Our target is a thioesterase, an enzyme that cleaves thioester bonds, and the sequence shown may be just one domain of it.

Target sequence: MAADERGLVHGGFVFGLADYAAMLAVNDPNVVLGGAETRFLKPVRVGERLEARARIEETDGRKSRVKVEVLRDSEAVMTGTFSCFTLDRHVFDRP

The binder is a nanobody of 121 residues.

Starting design: QVQLVESGGGLVQAGGSLRLSCAASGYTDSILIIGWFRQAPGKEREGVAAMEWFTGRTLYADSVKGRFTISRDKGKNTVYLQMDSLKPEDTATYYCAALPPEDIPTNEWHWGQGTQVTVSS

Folding the sequences together gives this model.
């Protein structure tokens, strides 16, 4: 876990947790993240326990819009909307 | 529609290195995945390395892991393939290709013209 000298966790780690939760919500081995709109609400310190909650808000064809909240206890530290795309086949399968 | 132009191919001795470039132009905001594929004479085209455009996450064929690195300069819309520790079996035409999200159902990748890489013993 990356942290600065004051014990604050890098925002990239919090984003990574949210992204992972979004991909699990879609639950497809060929999911690709095409975009995200995120808001970091509060700093996070090393050792704090986080929970990411994701829900699919809308699916239109191969695109799913997934809402994610990252919580410390019951308090949101990050929110975001993730645009996930499901491929019909593995990237390297016959292009 | 996106347009892709490869460069940087050539002749190199086994154990050597080459860096391929793929310049993307046109409608690049729609790229979902971009990558490198290769085809040796008499063989099927195979994936080598790919990158998710938004996240920068990468994927490599087992045969090139640890030797090849895909990267990009987002400011220049250019994708690179750094090829180290080259082997004669890496000899092939290398193609850059991109898949926009609207073409997922048809699996219609947009291809460059290819650049030749030849690795001599």
């Amino acid at each position: 876990m990356a942290a600065d000298e004051r014990g604050l966790v890098h925002g990239g780690f919090v984003f990574g947790l949210a992204d992972y939760a979004a991909m699990l919500a879609v639950n497809d081995p060929n999911v690709v993240l095409g975009g995200a709109e995120t808001r970091f609400l509060k700093p996070v310190r090393v050792g704090e326990r986080l929970e990411a909650r994701a829900r699919i808000e809308e699916t239109d064809g191969r695109k799913s819009r997934v809402k994610v909240e990252v919580l410390r206890d019951s308090e949101a530290v990050m929110t975001g909307t993730f645009s996930c795309f499901t491929l019909d086949r593995h990237v390297f399968d016959r292009p | 529609q996106v347009q892709l132009v490869e460069s940087g191919g050539g002749l190199v001795q086994a154990g050597g290195s080459l860096r391929l470039s793929c310049a993307a132009s046109g409608y690049t905001d729609s790229i979902l995945i971009i990558g490198w594929f290769r085809q040796a004479p008499g063989k099927e085209r195979e994936g080598v390395a790919a990158m998710e455009w938004f996240t920068g996450r990468t994927l490599y064929a087992d045969s090139v892991k640890g030797r090849f690195t895909i990267s990009r300069d987002k400011g220049k819309n250019t994708v690179y393939l750094q090829m180290d520790s080259l082997k004669p079996e890496d000899t092939a035409t290398y193609y850059c290709a991109a898949l926009p999200p609207e073409d997922i159902p048809t699996n219609e990748w947009h291809w460059g013209q290819g650049t030749q890489v030849t690795v001599s013993s």

The site has three parts. Strands carry Val31 to Ala36, Phe85 and Thr86; helices contribute Phe15, Asp19 and Met23; and loops supply Arg62 and a tail running from Leu87 to Pro95. The nanobody meets this surface with all three CDR loops and some framework. We number each chain sequentially, without an antibody numbering scheme.

Every structure and binding outcome here comes from computation, with nothing measured. Each variant makes one edit to the working design, the best binder so far, and is compared with it.

## Variant 1: p.Ala50Pro

Swapping in p.Ala50Pro is predicted to leave the nanobody an equally good binder. In CDR2, Ala50 rests against the target's Phe92. Proline keeps that contact and adds Val91, while binder Glu52 gains a hydrogen bond to the target backbone at Leu33. These additions bring no clear benefit, so alanine stays.

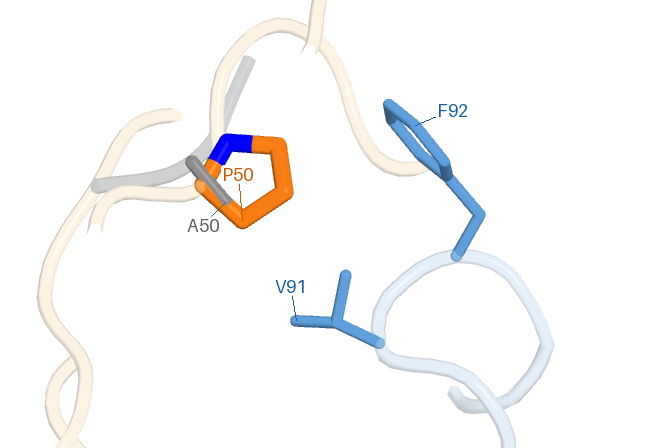
Here is p.Ala50Pro beside target Val91 and Phe92, with the old side chain gray, the new one orange and target residues blue. Throughout, dashed lines are the polar contacts of just the one model drawn; the text counts only contacts that most of the models share.

## Variant 2: p.Leu32Arg

The predicted effect of p.Leu32Arg on binding is severely detrimental. Leu32, in CDR1, sits against the target's Val32 and Phe85. With arginine, the nanobody cannot be placed reliably, so we have no new contacts to read. Presumably a long, charged side chain suits this greasy patch poorly. We keep leucine.

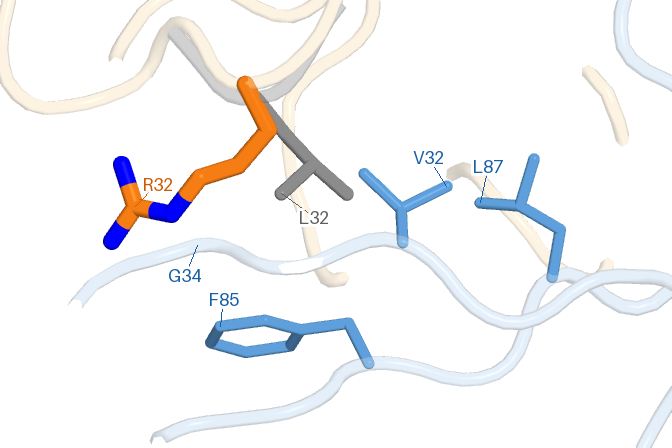
The p.Leu32Arg variant is overlaid on the earlier design's pose, near target Val32, Gly34, Phe85 and Leu87.

## Variant 3: p.Trp109Pro

After p.Trp109Pro, modelled binding remains comparable. Trp109 in CDR3 lies against target Val91 and Pro95, whereas proline touches Arg94. Framework residue Phe37 also shifts from Pro95 to Arg94, and binder Trp111 lets go of Pro95. The tail seems able to trade one set of contacts for another. The edit is not retained.

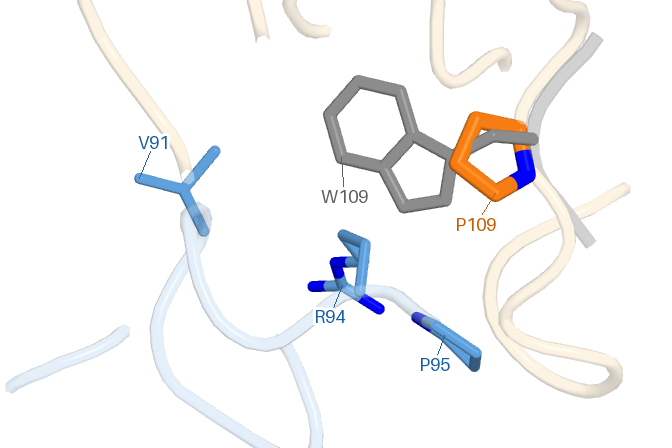
This view shows p.Trp109Pro with target Val91, Arg94 and Pro95.

## Variant 4: p.Asn107Asp

Introducing p.Asn107Asp gives a stronger predicted binder. Asn107 in CDR3 leans on the target's Arg89 and hydrogen-bonds to the backbone of Arg94. Aspartate, nearly the same shape but negatively charged, forms salt bridges with both arginines. That attraction probably outweighs its closeness to the target's own negative Asp88.

The surroundings adjust too. Binder Phe37 and Trp109 now meet Arg94, and framework Arg45 hydrogen-bonds to the backbone of Pro95. Meanwhile Phe37 and Trp111 lose their contact with Pro95, and Ala50 leaves Phe92. Asp107 enters the working design.

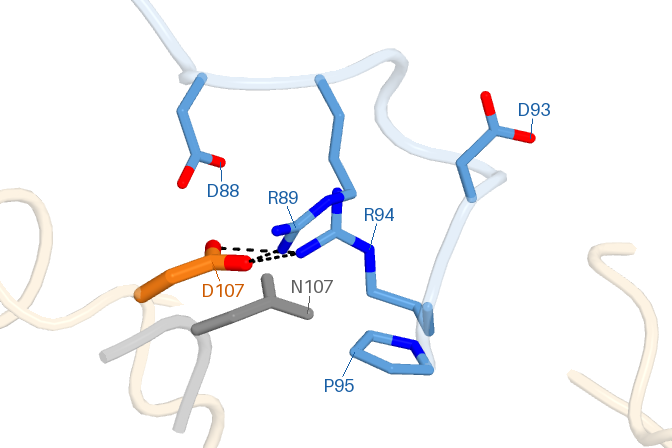
We see p.Asn107Asp among target Asp88, Arg89, Asp93, Arg94 and Pro95.

## Variant 5: p.Ile104Val

The computed effect of p.Ile104Val is favorable. In the working design, this CDR3 isoleucine contacts target Arg62 and Phe85. Valine, one carbon smaller, keeps Arg62 and exchanges Phe85 for Leu87. It may fit the space more comfortably, though the contacts alone don't explain the gain. We carry Val104 forward alongside Asp107.

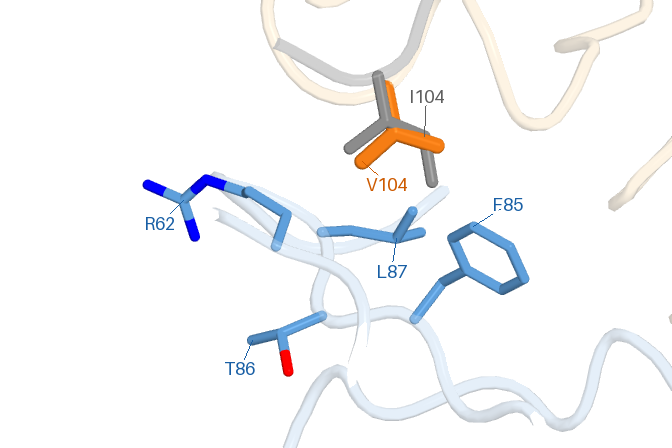
The edit p.Ile104Val appears with target Arg62, Phe85, Thr86 and Leu87.

## Variant 6: p.Phe54Ala

With p.Phe54Ala, predicted binding deteriorates. Phe54 in CDR2 lies across the target's Leu33, Gly34, Gly35 and Ala36. Glycines have no side chains, so they leave exposed backbone that a flat ring can cover. Alanine only grazes this stretch, and a new hydrogen bond from binder Glu52 to the Leu33 backbone evidently cannot compensate. Phenylalanine stays.

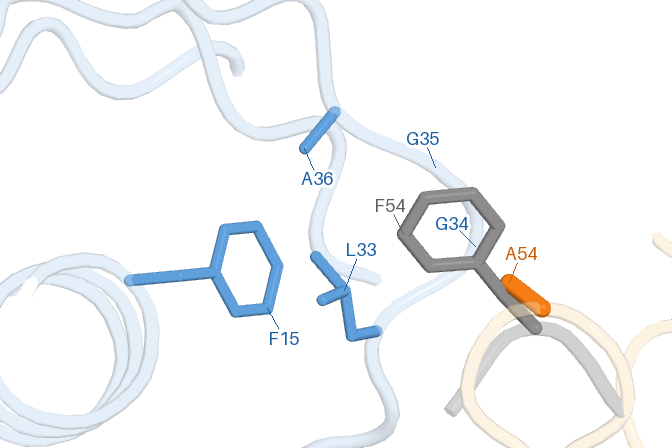
Target Phe15 and the stretch from Leu33 to Ala36 frame p.Phe54Ala.

## Variant 7: p.Ile33Val

Swapping in p.Ile33Val should leave an equally good binder, by prediction. Ile33 in CDR1 touches target Val91, and valine touches both Val91 and Val32. Either branched, nonpolar residue appears adequate here, and the working design keeps isoleucine.

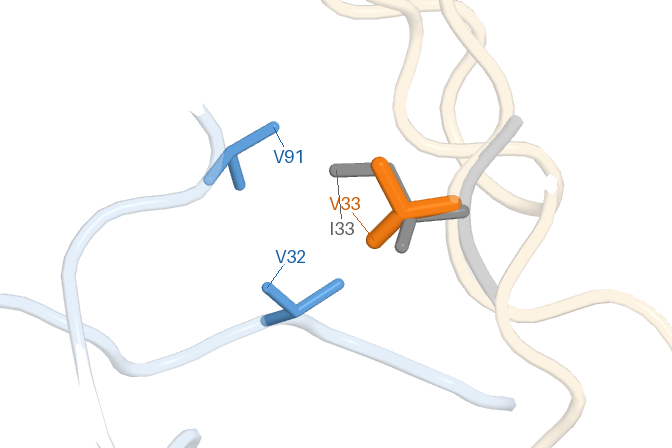
Here p.Ile33Val is drawn with target Val32 and Val91.

## Variant 8: p.Phe54Tyr

The modelled effect of p.Phe54Tyr is neutral. Tyrosine covers the same target stretch as phenylalanine, Leu33 to Ala36, and adds a hydrogen bond to the backbone of Ala36. The shared ring likely does the work, with the new bond perhaps just repaying the cost of taking a hydroxyl out of water. We stay with Phe54.

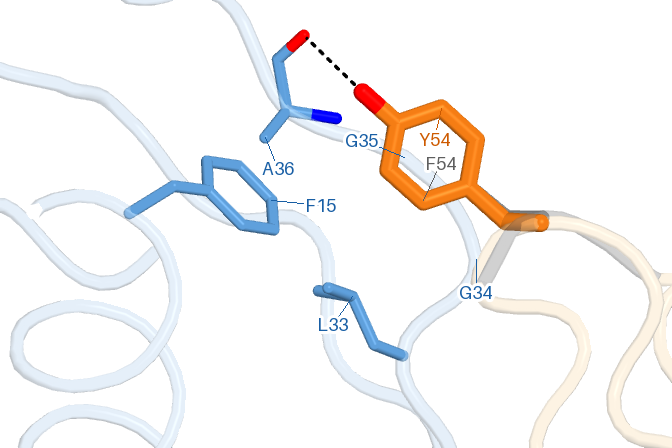
This close-up places p.Phe54Tyr near target Phe15 and Leu33 to Ala36.

## Variant 9: p.Leu59Ile

After p.Leu59Ile, computed binding is essentially unchanged. Leu59 in CDR2 nestles against the target's Phe92, and so does isoleucine. The two have the same size and a similar hydrophobic character, and the different branching seems unimportant. Leucine remains.

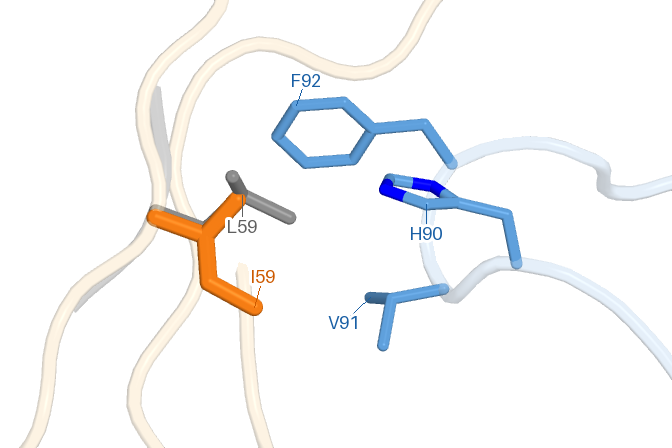
We see p.Leu59Ile next to target His90, Val91 and Phe92.

## Variant 10: p.Phe54Asn

Introducing p.Phe54Asn makes a far weaker predicted binder. Asparagine hydrogen-bonds to the target backbone at Gly34 but gives up the ring's broad contact from Leu33 to Ala36. Binder Glu52 gains both packing and a backbone hydrogen bond at Leu33, yet the loss is large. Taken with alanine and tyrosine, this suggests that the strand needs covering more than it needs polar partners. Phe54 is kept.

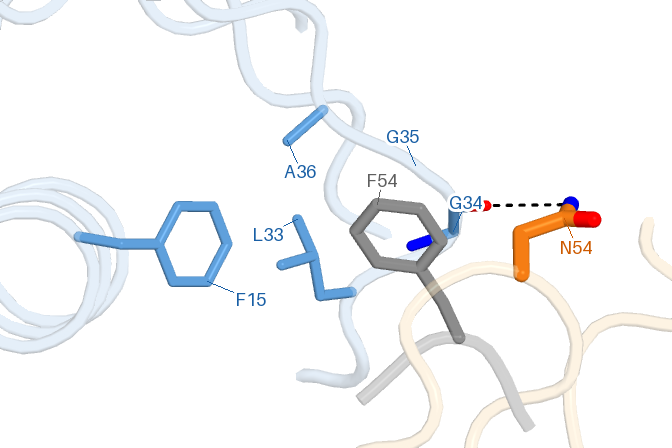
The edit p.Phe54Asn is shown with target Phe15, Leu33, Gly34, Gly35 and Ala36.

## Variant 11: p.Asp107Ile

The effect of p.Asp107Ile is predicted to be detrimental. The salt bridges from this position to target Arg89 and Arg94 give way to packing on Leu87 and Arg89, plus a backbone hydrogen bond to Arg89. Binder Glu44 picks up a salt bridge with Arg94, but Phe37 loses that arginine and Arg45 loses its bond to Pro95. Nonpolar contact seems a poor substitute for charge here, so aspartate stays.

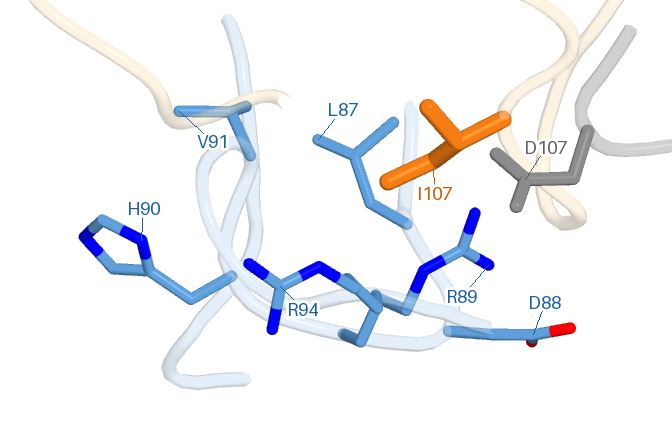
Here p.Asp107Ile sits by target Leu87 to Val91 and Arg94.

## Variant 12: p.Leu59Phe

With p.Leu59Phe, modelled binding weakens. Like leucine, phenylalanine contacts the target's Phe92. Elsewhere, binder Glu52 gains contacts with Leu33, while Arg45 loses its hydrogen bond to Pro95. Since isoleucine is tolerated, the bulkier ring may be nudging the tail, although the contacts don't settle the cause. We keep Leu59.

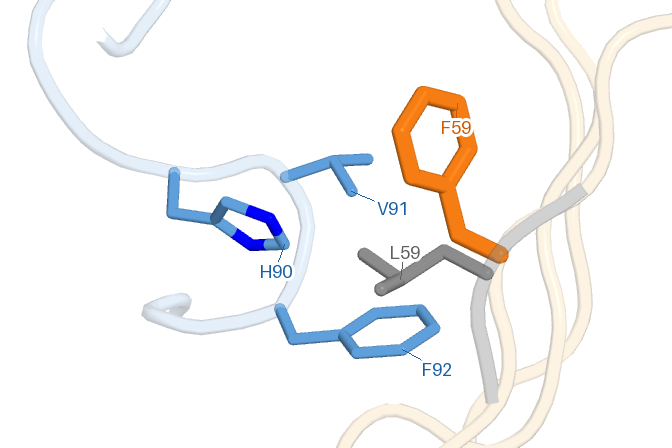
This view shows p.Leu59Phe with target His90, Val91 and Phe92.

## Variant 13: p.Trp109Phe

Swapping in p.Trp109Phe leaves an equally good binder in the prediction. Tryptophan, in the current working design, rests on target Arg94, and the smaller ring does likewise. Binder Ile33 also picks up target Val32. Together with the earlier proline, this suggests a permissive position. Trp109 is left in place.

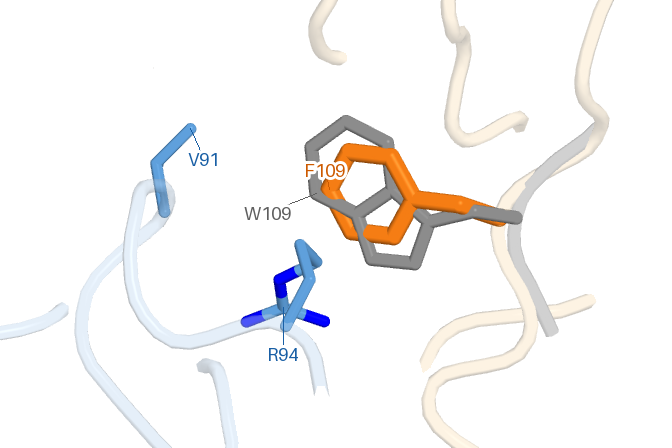
Target Val91 and Arg94 are drawn beside p.Trp109Phe.

## Variant 14: p.Arg57Asn

The computed effect of p.Arg57Asn is neutral. Arg57 in CDR2 forms a salt bridge with Asp19 on a target helix, while asparagine makes no lasting contact with the target. So a salt bridge can be dispensable, possibly because water competes well for these charges. With nothing gained, arginine stays.

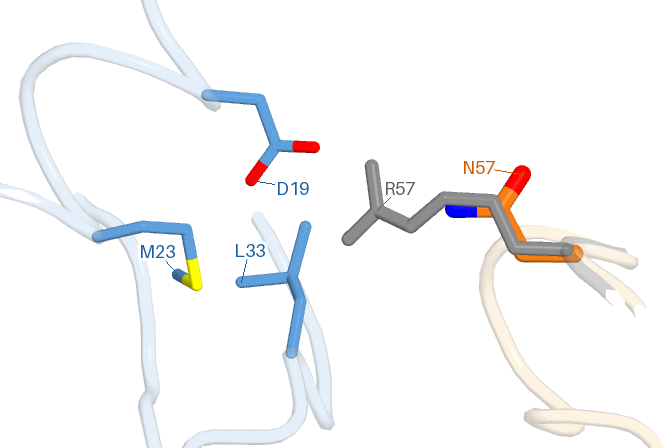
We see p.Arg57Asn with target Asp19, Met23 and Leu33.

## Variant 15: p.Asp107Leu

After p.Asp107Leu, predicted binding deteriorates sharply. Leucine cannot pair with target Arg89 and Arg94 as aspartate does, and it only brushes Leu87 and Asp88. Binder Phe37 and Trp109 lose Arg94, and Arg45 loses Pro95, although Glu44 again reaches Arg94. Leucine may fare worse than isoleucine because it offers so little packing in return for the charge. Asp107 stays.

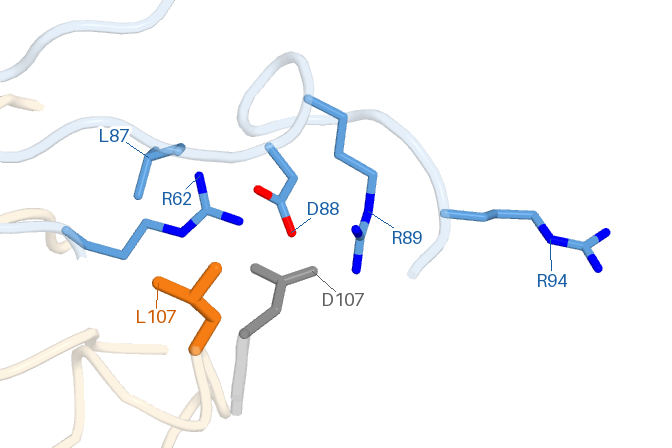
The edit p.Asp107Leu appears among target Arg62, Leu87, Asp88, Arg89 and Arg94.

## Variant 16: p.Asp107Tyr

Introducing p.Asp107Tyr is expected to give a weaker binder. Tyrosine lies against target Arg89 and Pro95 and hydrogen-bonds to the backbone of His90, but the salt bridges are gone. Despite some new packing elsewhere, binder Phe37 loses Phe92 and Arg94, and Arg45 loses Pro95. Again the missing charge is the likely cause, and we keep aspartate.

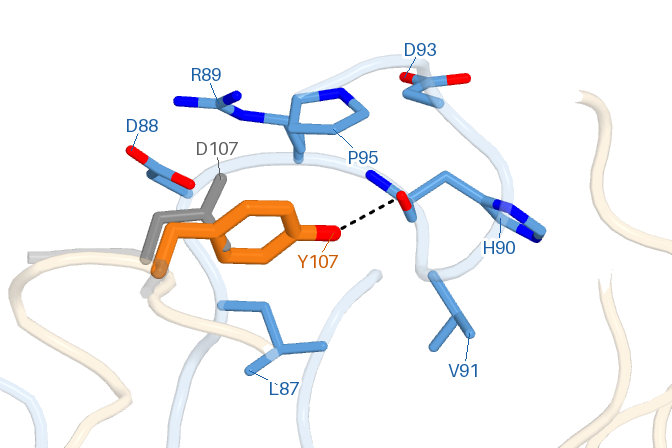
Here p.Asp107Tyr is shown with target Leu87 to Val91, Asp93 and Pro95.

## The resulting design

The best design overall carries p.Ile104Val + p.Asn107Asp. It is predicted to bind better than the starting nanobody, and its interface is modelled with confidence.

Final design: QVQLVESGGGLVQAGGSLRLSCAASGYTDSILIIGWFRQAPGKEREGVAAMEWFTGRTLYADSVKGRFTISRDKGKNTVYLQMDSLKPEDTATYYCAALPPEDVPTDEWHWGQGTQVTVSS

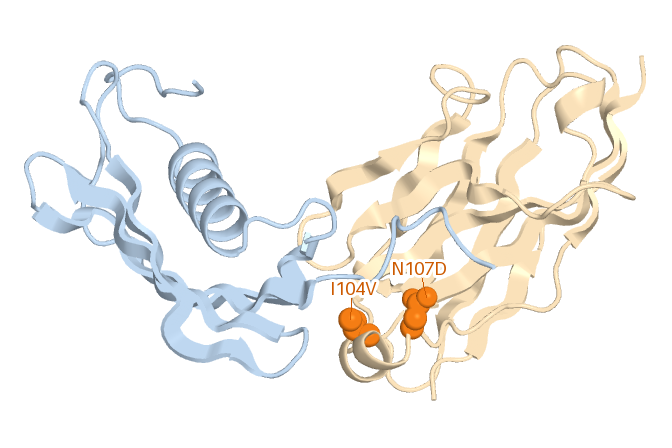
The whole final complex shows the target in pale blue and the binder in pale orange, with orange spheres for the side chains that differ from the start.

## What this target wants

The predictions favor a binder that covers the target's strands with nonpolar side chains and meets its tail with a negative charge. Binder position 54 wants an aromatic ring, phenylalanine or tyrosine, over target Leu33 to Ala36. Position 107 wants aspartate, pairing with target Arg89 and Arg94. Leucine suits position 32 against target Val32 and Phe85, valine is preferred to isoleucine at 104, and leucine or isoleucine serves at 59 against target Phe92.

Binder positions 33, 50, 57 and 109 tolerate the substitutions tried, without predicted gain. The predictions argue against arginine at 32, alanine or asparagine at 54, phenylalanine at 59, and trading the aspartate at 107 for an uncharged side chain, even one that makes new contacts.